The target is the transcriptional regulator MraZ from Bacillota.

Target sequence: MSRCLSGEYEHKLDAKGRLIMPLKLRAELGESFMVTKGIDKCLYVYSNEEWESFVEKLNKLPITNRTARTFKRRFLSGAVKCEPDGQGRILLSPKQREYAEIDKDVIIIGNGEKAEIWSKANWEGEENVTDDESMAELADKLDELDFSF

Starting minibinder: SKLEKQKKIKEVIREIVEEKIEEYVKAYKELVKSGKLSEEGEEKFEELMDWFMIFLFALELGGPGSAKPLFLSLLDKLVEAAKKFREAVKEANN

Predicted starting complex, target first:
């Protein structure tokens, strides 16, 4: 049975770039876990078991497709194994912070098989941008998939 | 909540795409059975299925929120692959 990470948590980075991982998430993630680049401007956090499952899926993508190869490189080359310290903190590298646009204020969410680490600004921007015209544009493009001779 | 709204949007998109996949697979099987699928048609079908796989993989990871430009780009590629398959089928039957 797969684990289900859930919840929304607000924390701040300390001066050294360390972030407290919430206890409820650490209980499910384990004593070490993987952090990689998200598909959005955020970081994805996987337990070791979920990471192995993710890599298996990634390896099934069609290697003859350039986009598939780009996804594989992004997620594998950016992956870092993390072990929280005695206070439950992990270090976010400067490159990780730059990619996710993280300064000080962080939102951590559980999202089923993974957790996500967001700058607070980007997370709030997600709420303000969602909706409306996005669905209309996607619906129009999805209609172009209709099969017709 | 924001997460719940995103999950509902992703589920709607997934259901639509999976329905389209079923339609294309059914058409493919009928064309194979009737001997009306050209070599080019077979190639375009394989490319189309690859793009469906890539799109669904990306959708599972994120939603159309801040990654919307990526999803629109992937959808453009998917639509283009679908059009090429439909054209190959049309040419073989006309």
């Amino acid at each position: 049975m797969s684990r289900c990470l859930s919840g929304e948590y607000e924390h701040k980075l300390d001066a050294k770039g360390r972030l407290i991982m919430p206890l409820k998430l650490r209980a499910e993630l384990g004593e070490s876990f993987m952090v990689t680049k998200g598909i959005d401007k955020c970081l994805y956090v996987y337990s070791n078991e979920e990471w192995e499952s993710f890599v298996e899926k990634l390896n099934k993508l069609p290697i003859t497709n350039r986009t598939a190869r780009t996804f594989k490189r992004r997620f594998l080359s950016g992956a870092v194994k993390c072990e929280p310290d005695g206070q439950g903190r992990i270090l976010l590298s400067p490159k990780q912070r730059e990619y996710a646009e993280i300064d000080k204020d962080v939102i951590i969410i559980g999202n089923g098989e993974k957790a996500e680490i967001w700058s607070k600004a980007n997370w709030e921007g997600e709420e303000n941008v969602t909706d409306d015209e996005s669905m209309a544009e996607l619906a129009d493009k999805l209609d172009e998939l209709d099969f017709s001779f | 909540s924001k997460l719940e709204k995103q999950k509902k949007i992703k589920e709607v998109i997934r259901e639509i795409v999976e329905e389209k996949i079923e339609e294309y697979v059914k058409a493919y099987k009928e064309l194979v059975k009737s001997g009306k699928l050209s070599e080019e048609g077979e190639e375009k079908f394989e490319e189309l299925m690859d793009w469906f796989m890539i799109f669904l993989f990306a959708l599972e990871l994120g939603g159309p929120g801040s990654a919307k430009p990526l999803f629109l780009s992937l959808l453009d590629k998917l639509v283009e692959a679908a059009k090429k398959f439909r054209e190959a089928v049309k040419e073989a039957n006309n």

All structures and binding changes here are a computational model's predictions, not experimental observations.

What happens when the binder takes E60→R + K68→S, in its second and third helices?

Result: The pair is predicted to be neutral, so the starting design remains the incumbent, the best so far and the basis for the next step. R60 turns repulsion from target E113 into a salt bridge, but lies near the target's positive K57. Meanwhile, S68 gives up lysine's links to target S134 and E137. Gains and losses may cancel.

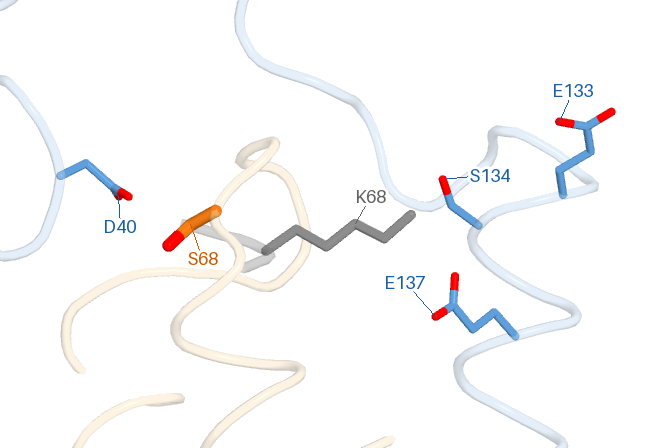
K68→S near target D40, S134 and E137, with the old side chain gray, the new one orange and target residues blue. Throughout, dashed lines are the polar contacts of just the one model drawn; the text counts only contacts that most of the models share.

How does the binder fare with G63→S + K68→Y, in the loop before helix 3 and in the helix itself?

Result: Predicted affinity increases, and this becomes the incumbent. Where glycine has no lasting contact, S63 hydrogen-bonds to target D40 and E126 and rests against target W118. Y68 gives up the salt bridge but reaches target L138 and bonds to the backbone of target S134. Either swap could be responsible.

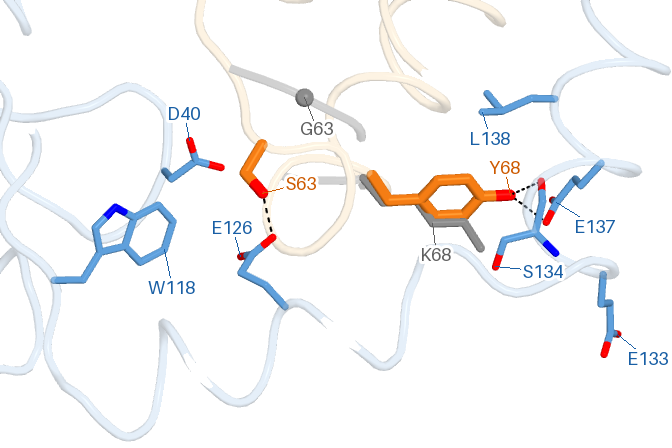
G63→S + K68→Y with target D40, W118, E126, S134 and L138.

What does L31→F do in helix 1?

Result: Predicted affinity is essentially unchanged, and the incumbent stays. Leucine only grazes target F149, whereas phenylalanine lies against target F147 and F149. The added aromatic contact looks attractive, yet brings no evident benefit.

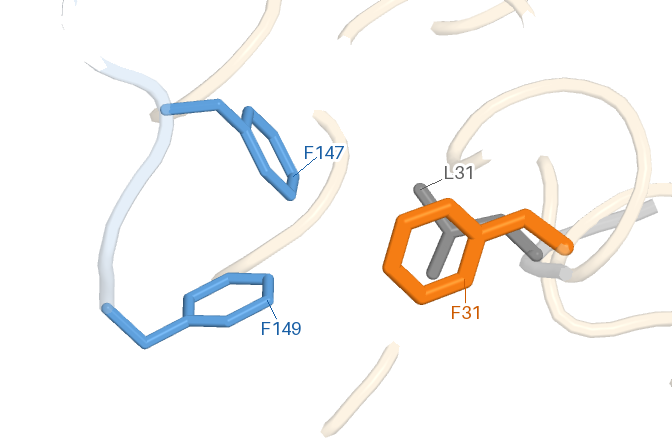
L31→F beside target F147 and F149.

What about F57→I + D76→Q, in helices 2 and 3?

Result: This variant is predicted to bind far more weakly and is dropped. Binder F57 nestles among target F54, L58, L61, F71 and F75; the smaller isoleucine reaches only target K57 and L61. Q76 also reduces a salt bridge with target K141 to a hydrogen bond. Vacating the hydrophobic pocket is a plausible cause, although the swaps are not tested separately.

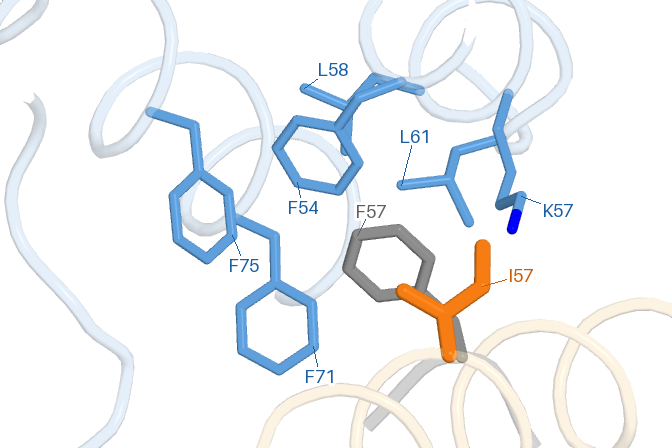
F57→I among target F54, K57, L58, L61, F71 and F75.

How does helix 3 respond to L70→W?

Result: The swap is predicted to be deleterious, so leucine stays. Both side chains meet target I39 and F71, but contacts shift elsewhere: new backbone hydrogen bonds appear, while binder S63 loses target W118 and binder I9 loses target M135. The bulky ring may change how the binder sits.

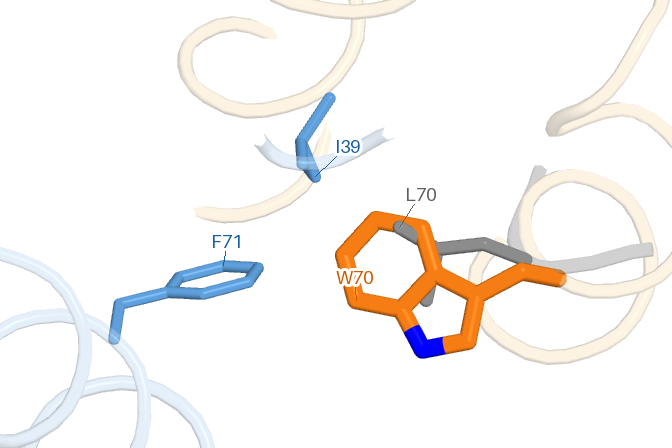
L70→W next to target I39 and F71.

What follows from A67→L + D76→I, both in helix 3?

Result: Predicted affinity decreases, and neither swap is kept. L67 presses against target I39 and D40, but the backbone hydrogen bond to that aspartate disappears. I76 cannot form a salt bridge and scarcely reaches target K141. Losing either polar link could account for the decline.

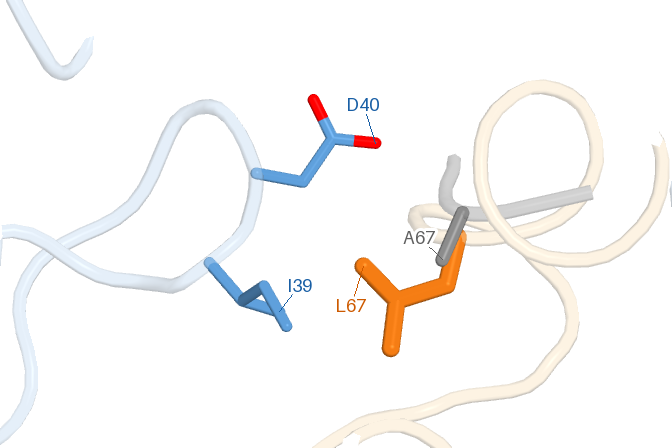
A67→L beside target I39 and D40.

Where does A58→L + G62→Y, in helix 2 and the following loop, take the design?

Result: By the model, it is less likely to bind, and the incumbent stands. L58 adds target I39 to alanine's contact with target F71, while Y62 finds little to touch. Binder F57, however, loses target F71 and F75, and binder S63 loses its hydrogen bond to target E126. The added bulk may displace these neighbors.

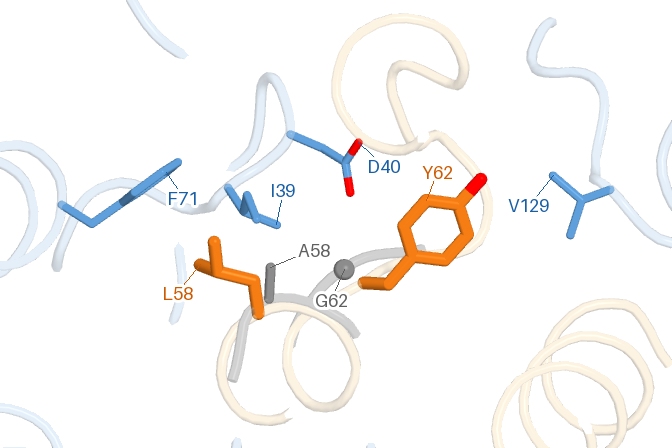
A58→L + G62→Y with target I39, D40, F71 and V129.

What does S63→F do in that same loop?

Result: It is predicted to be neutral, and serine is retained. Phenylalanine exchanges serine's contacts with target D40, W118 and E126 for contact with target T130. This suggests that serine's hydrogen bonds are replaceable.

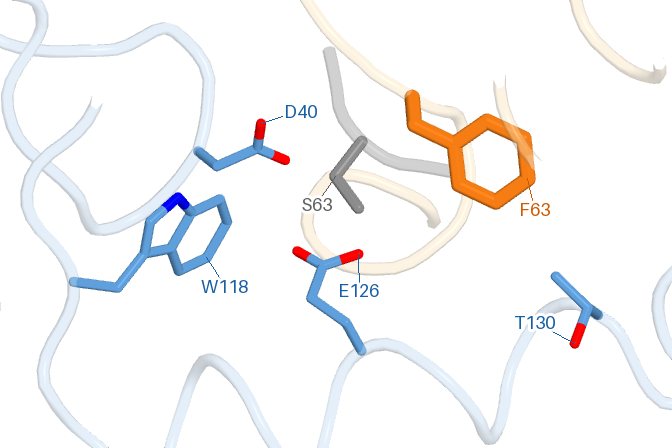
S63→F near target D40, W118, E126 and T130.

How does I54→L + L78→Q, in helices 2 and 3, compare?

Result: Predicted binding is about the same, leaving the incumbent in place. Binder L54 keeps target A68 but shifts from target P62 and N65 toward T67 and F71. The polar Q78 largely lets go of target L145. Together, these changes appear tolerable.

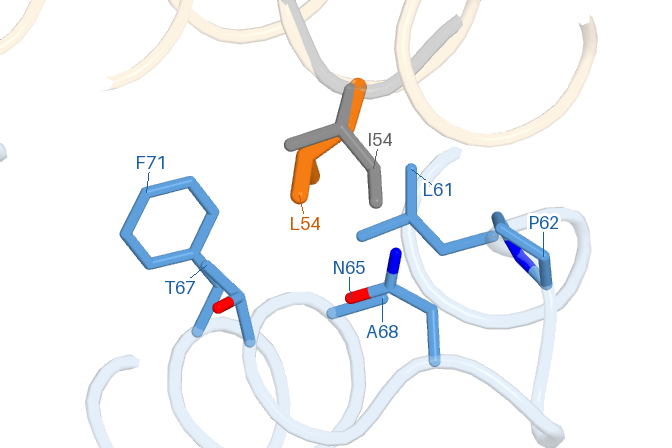
I54→L among target P62, N65, T67, A68 and F71.

What comes of Y68→M, near the start of helix 3?

Result: The design is predicted to bind more tightly and becomes the incumbent. Methionine gives up tyrosine's contacts with target S134 but stays against target L138. Elsewhere, binder I9 and P64 reach target V129, and binder K7 hydrogen-bonds to target N111. A flexible hydrophobic chain may fit beside the target's leucine better than a rigid ring, letting the surroundings settle.

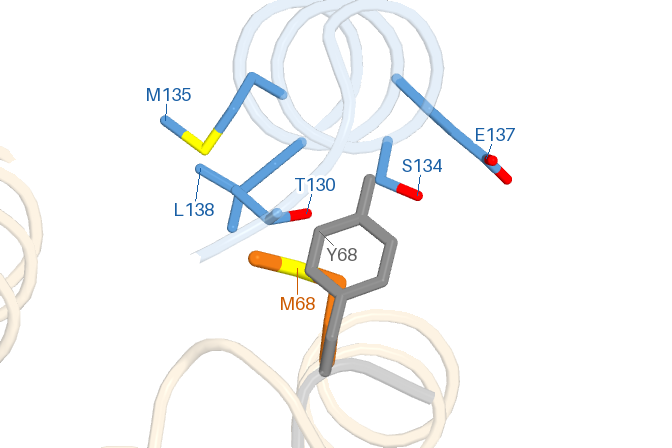
Y68→M near target S134, M135, E137 and L138.

With M68 in place, what is the effect of A67→M + V79→E in the same helix?

Result: Predicted affinity decreases sharply, and the pair is discarded. Like leucine before it, M67 touches target I39 and D40 but loses the backbone hydrogen bond. E79 retains target L145 while losing valine's contacts with target K141 and E144. A negative charge may also be unwelcome beside this acidic and hydrophobic stretch.

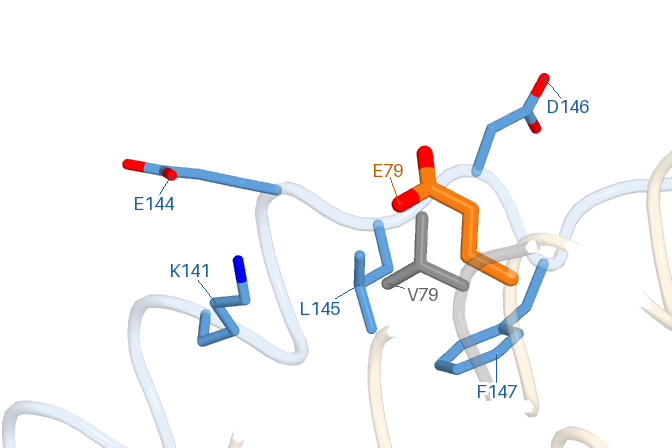
V79→E with target K141, E144, L145 and D146.

What happens with K2→M, at the beginning of helix 1?

Result: This step is predicted to be neutral, so lysine remains. Methionine still lies against target W123, E126 and E127, though without the hydrogen bond to the tryptophan's backbone. That bond apparently contributes little.

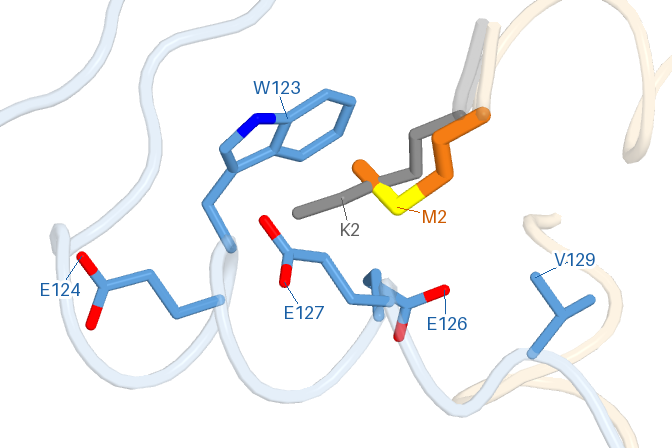
K2→M beside target W123, E126 and E127.

What does the charge reversal E43→K do in helix 2?

Result: Predicted affinity holds steady, and the incumbent is unchanged. Neither side chain makes lasting contact with the target, which probably explains the indifference.

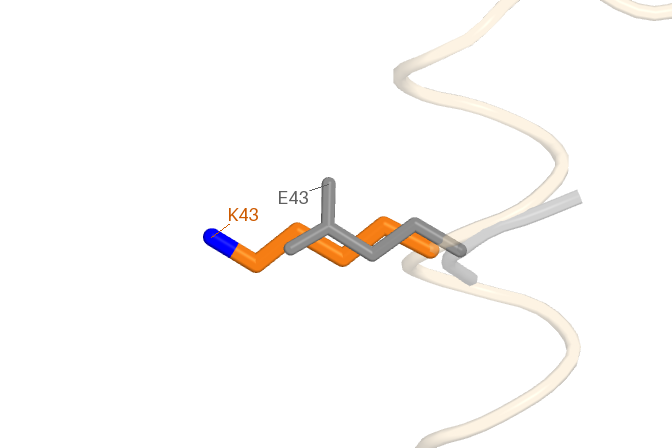
E43→K, with no target residue close enough to be drawn.

And what of E46→Q, which removes a charge from the same helix?

Result: The variant is about as likely to bind, by the model, and is not adopted. Neither residue engages the target. An unfavorable approach between binder E23 and target D146 disappears, with no apparent payoff.

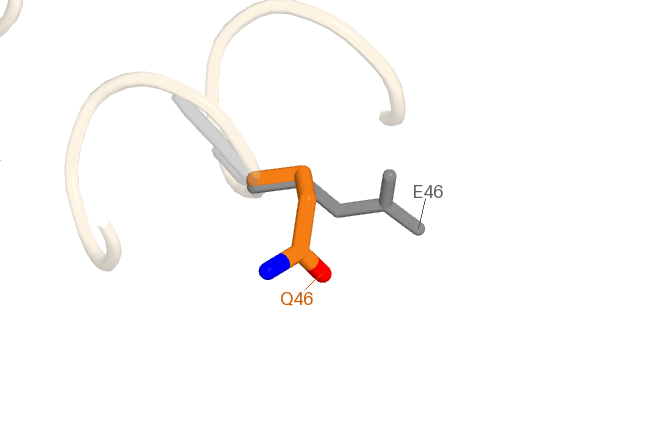
E46→Q, with no target residue near enough to show.

How does E43→K + F52→K, both in helix 2, turn out?

Result: The pair is predicted to be beneficial and gives the new incumbent. Since E43→K alone is neutral, the gain points to F52→K, at least in this combination. Binder F52 only brushes target L145, and neither new lysine has a steady partner, so direct contacts do not explain it. The effect may be indirect: in helix 1, binder K20 gains target L142, binder E23 meets target F147, and binder Y24 hydrogen-bonds to the backbone of target D146.

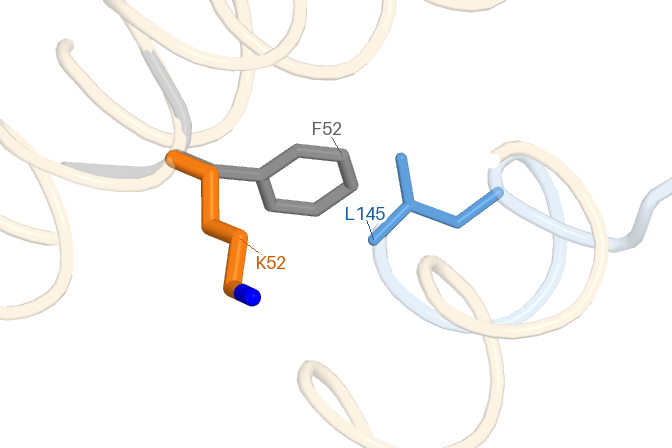
F52→K near target L145.

What happens when A67→H + V79→Y puts rings into helix 3?

Result: The step is predicted to be strongly deleterious and is not carried forward. H67 loses the backbone hydrogen bond to target D40. Y79 trades target K141 and E144 for D146 and F147, while binder K20 loses target L145 and its salt bridge to target D146. Tyrosine's new contacts may come at the expense of established ones, but the blame cannot be divided between the swaps.

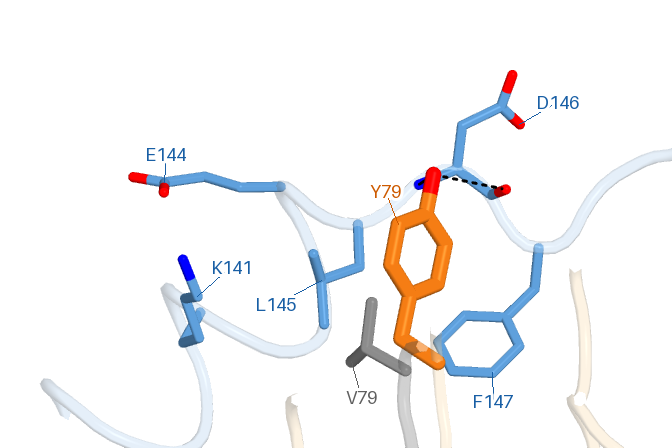
V79→Y among target K141, E144, L145, D146 and F147.

What do I9→V + F45→Y do, in helices 1 and 2?

Result: Predicted binding hardly changes, and the incumbent holds. Binder I9 only skims target V129 and M135, and valine skims just the former. Neither ring at binder position 45 has a lasting target contact. Both sites seem peripheral in this design.

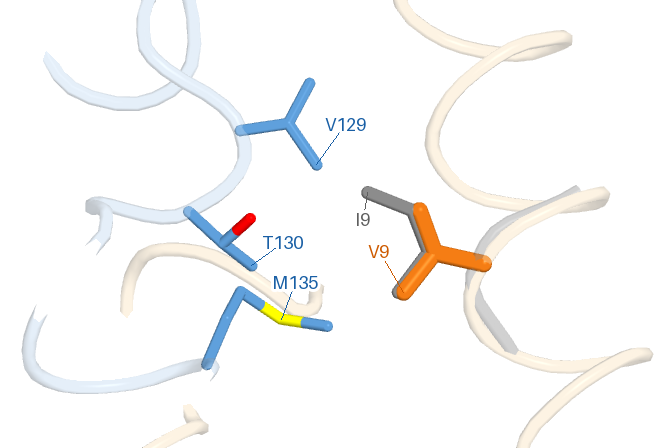
I9→V near target V129, T130 and M135.

The best design of the series carries E43→K + F52→K + G63→S + K68→M. It is predicted to bind far more tightly than the start, and its interface is modelled with confidence.

Final sequence: SKLEKQKKIKEVIREIVEEKIEEYVKAYKELVKSGKLSEEGEKKFEELMDWKMIFLFALELGSPGSAMPLFLSLLDKLVEAAKKFREAVKEANN

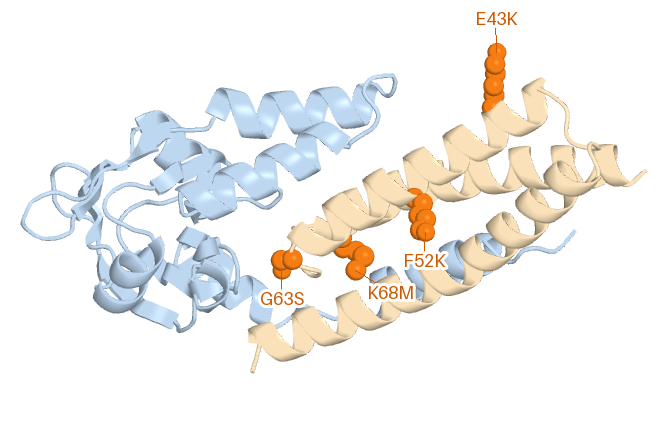
The final complex, with the target pale blue, the binder pale orange and side chains that differ from the start as orange spheres.

What, then, does MraZ want from a binder? The predictions favor a hydrophobic center, with the binder's aromatic F57 and aliphatic I54, L61 and L70 covering the target surface around I39, F54, F71 and F75. They also favor nonpolar side chains along target L138, L142 and L145, supplied by binder M68, L72, L75 and V79, with methionine the best residue tried at 68. Binder Y24, R86 and V89 extend the interface to target F147. Polar links border these patches: the binder's S66 and small A67 hydrogen-bond to target D40, its acidic D76 pairs with target K141, and its basic K20 with target D146. Binder position 63 accepts serine or phenylalanine, and lysine is preferred to phenylalanine at 52, at least alongside K43.

The predictions disfavor tryptophan at binder position 70. They also caution against shrinking the binder's F57, enlarging its A58, G62 or A67, removing the charge of its D76, or replacing its V79 with glutamate or tyrosine, though these warnings all rest on paired swaps. Overall, they favor preserving the close fit over adding bulk for the sake of more contact.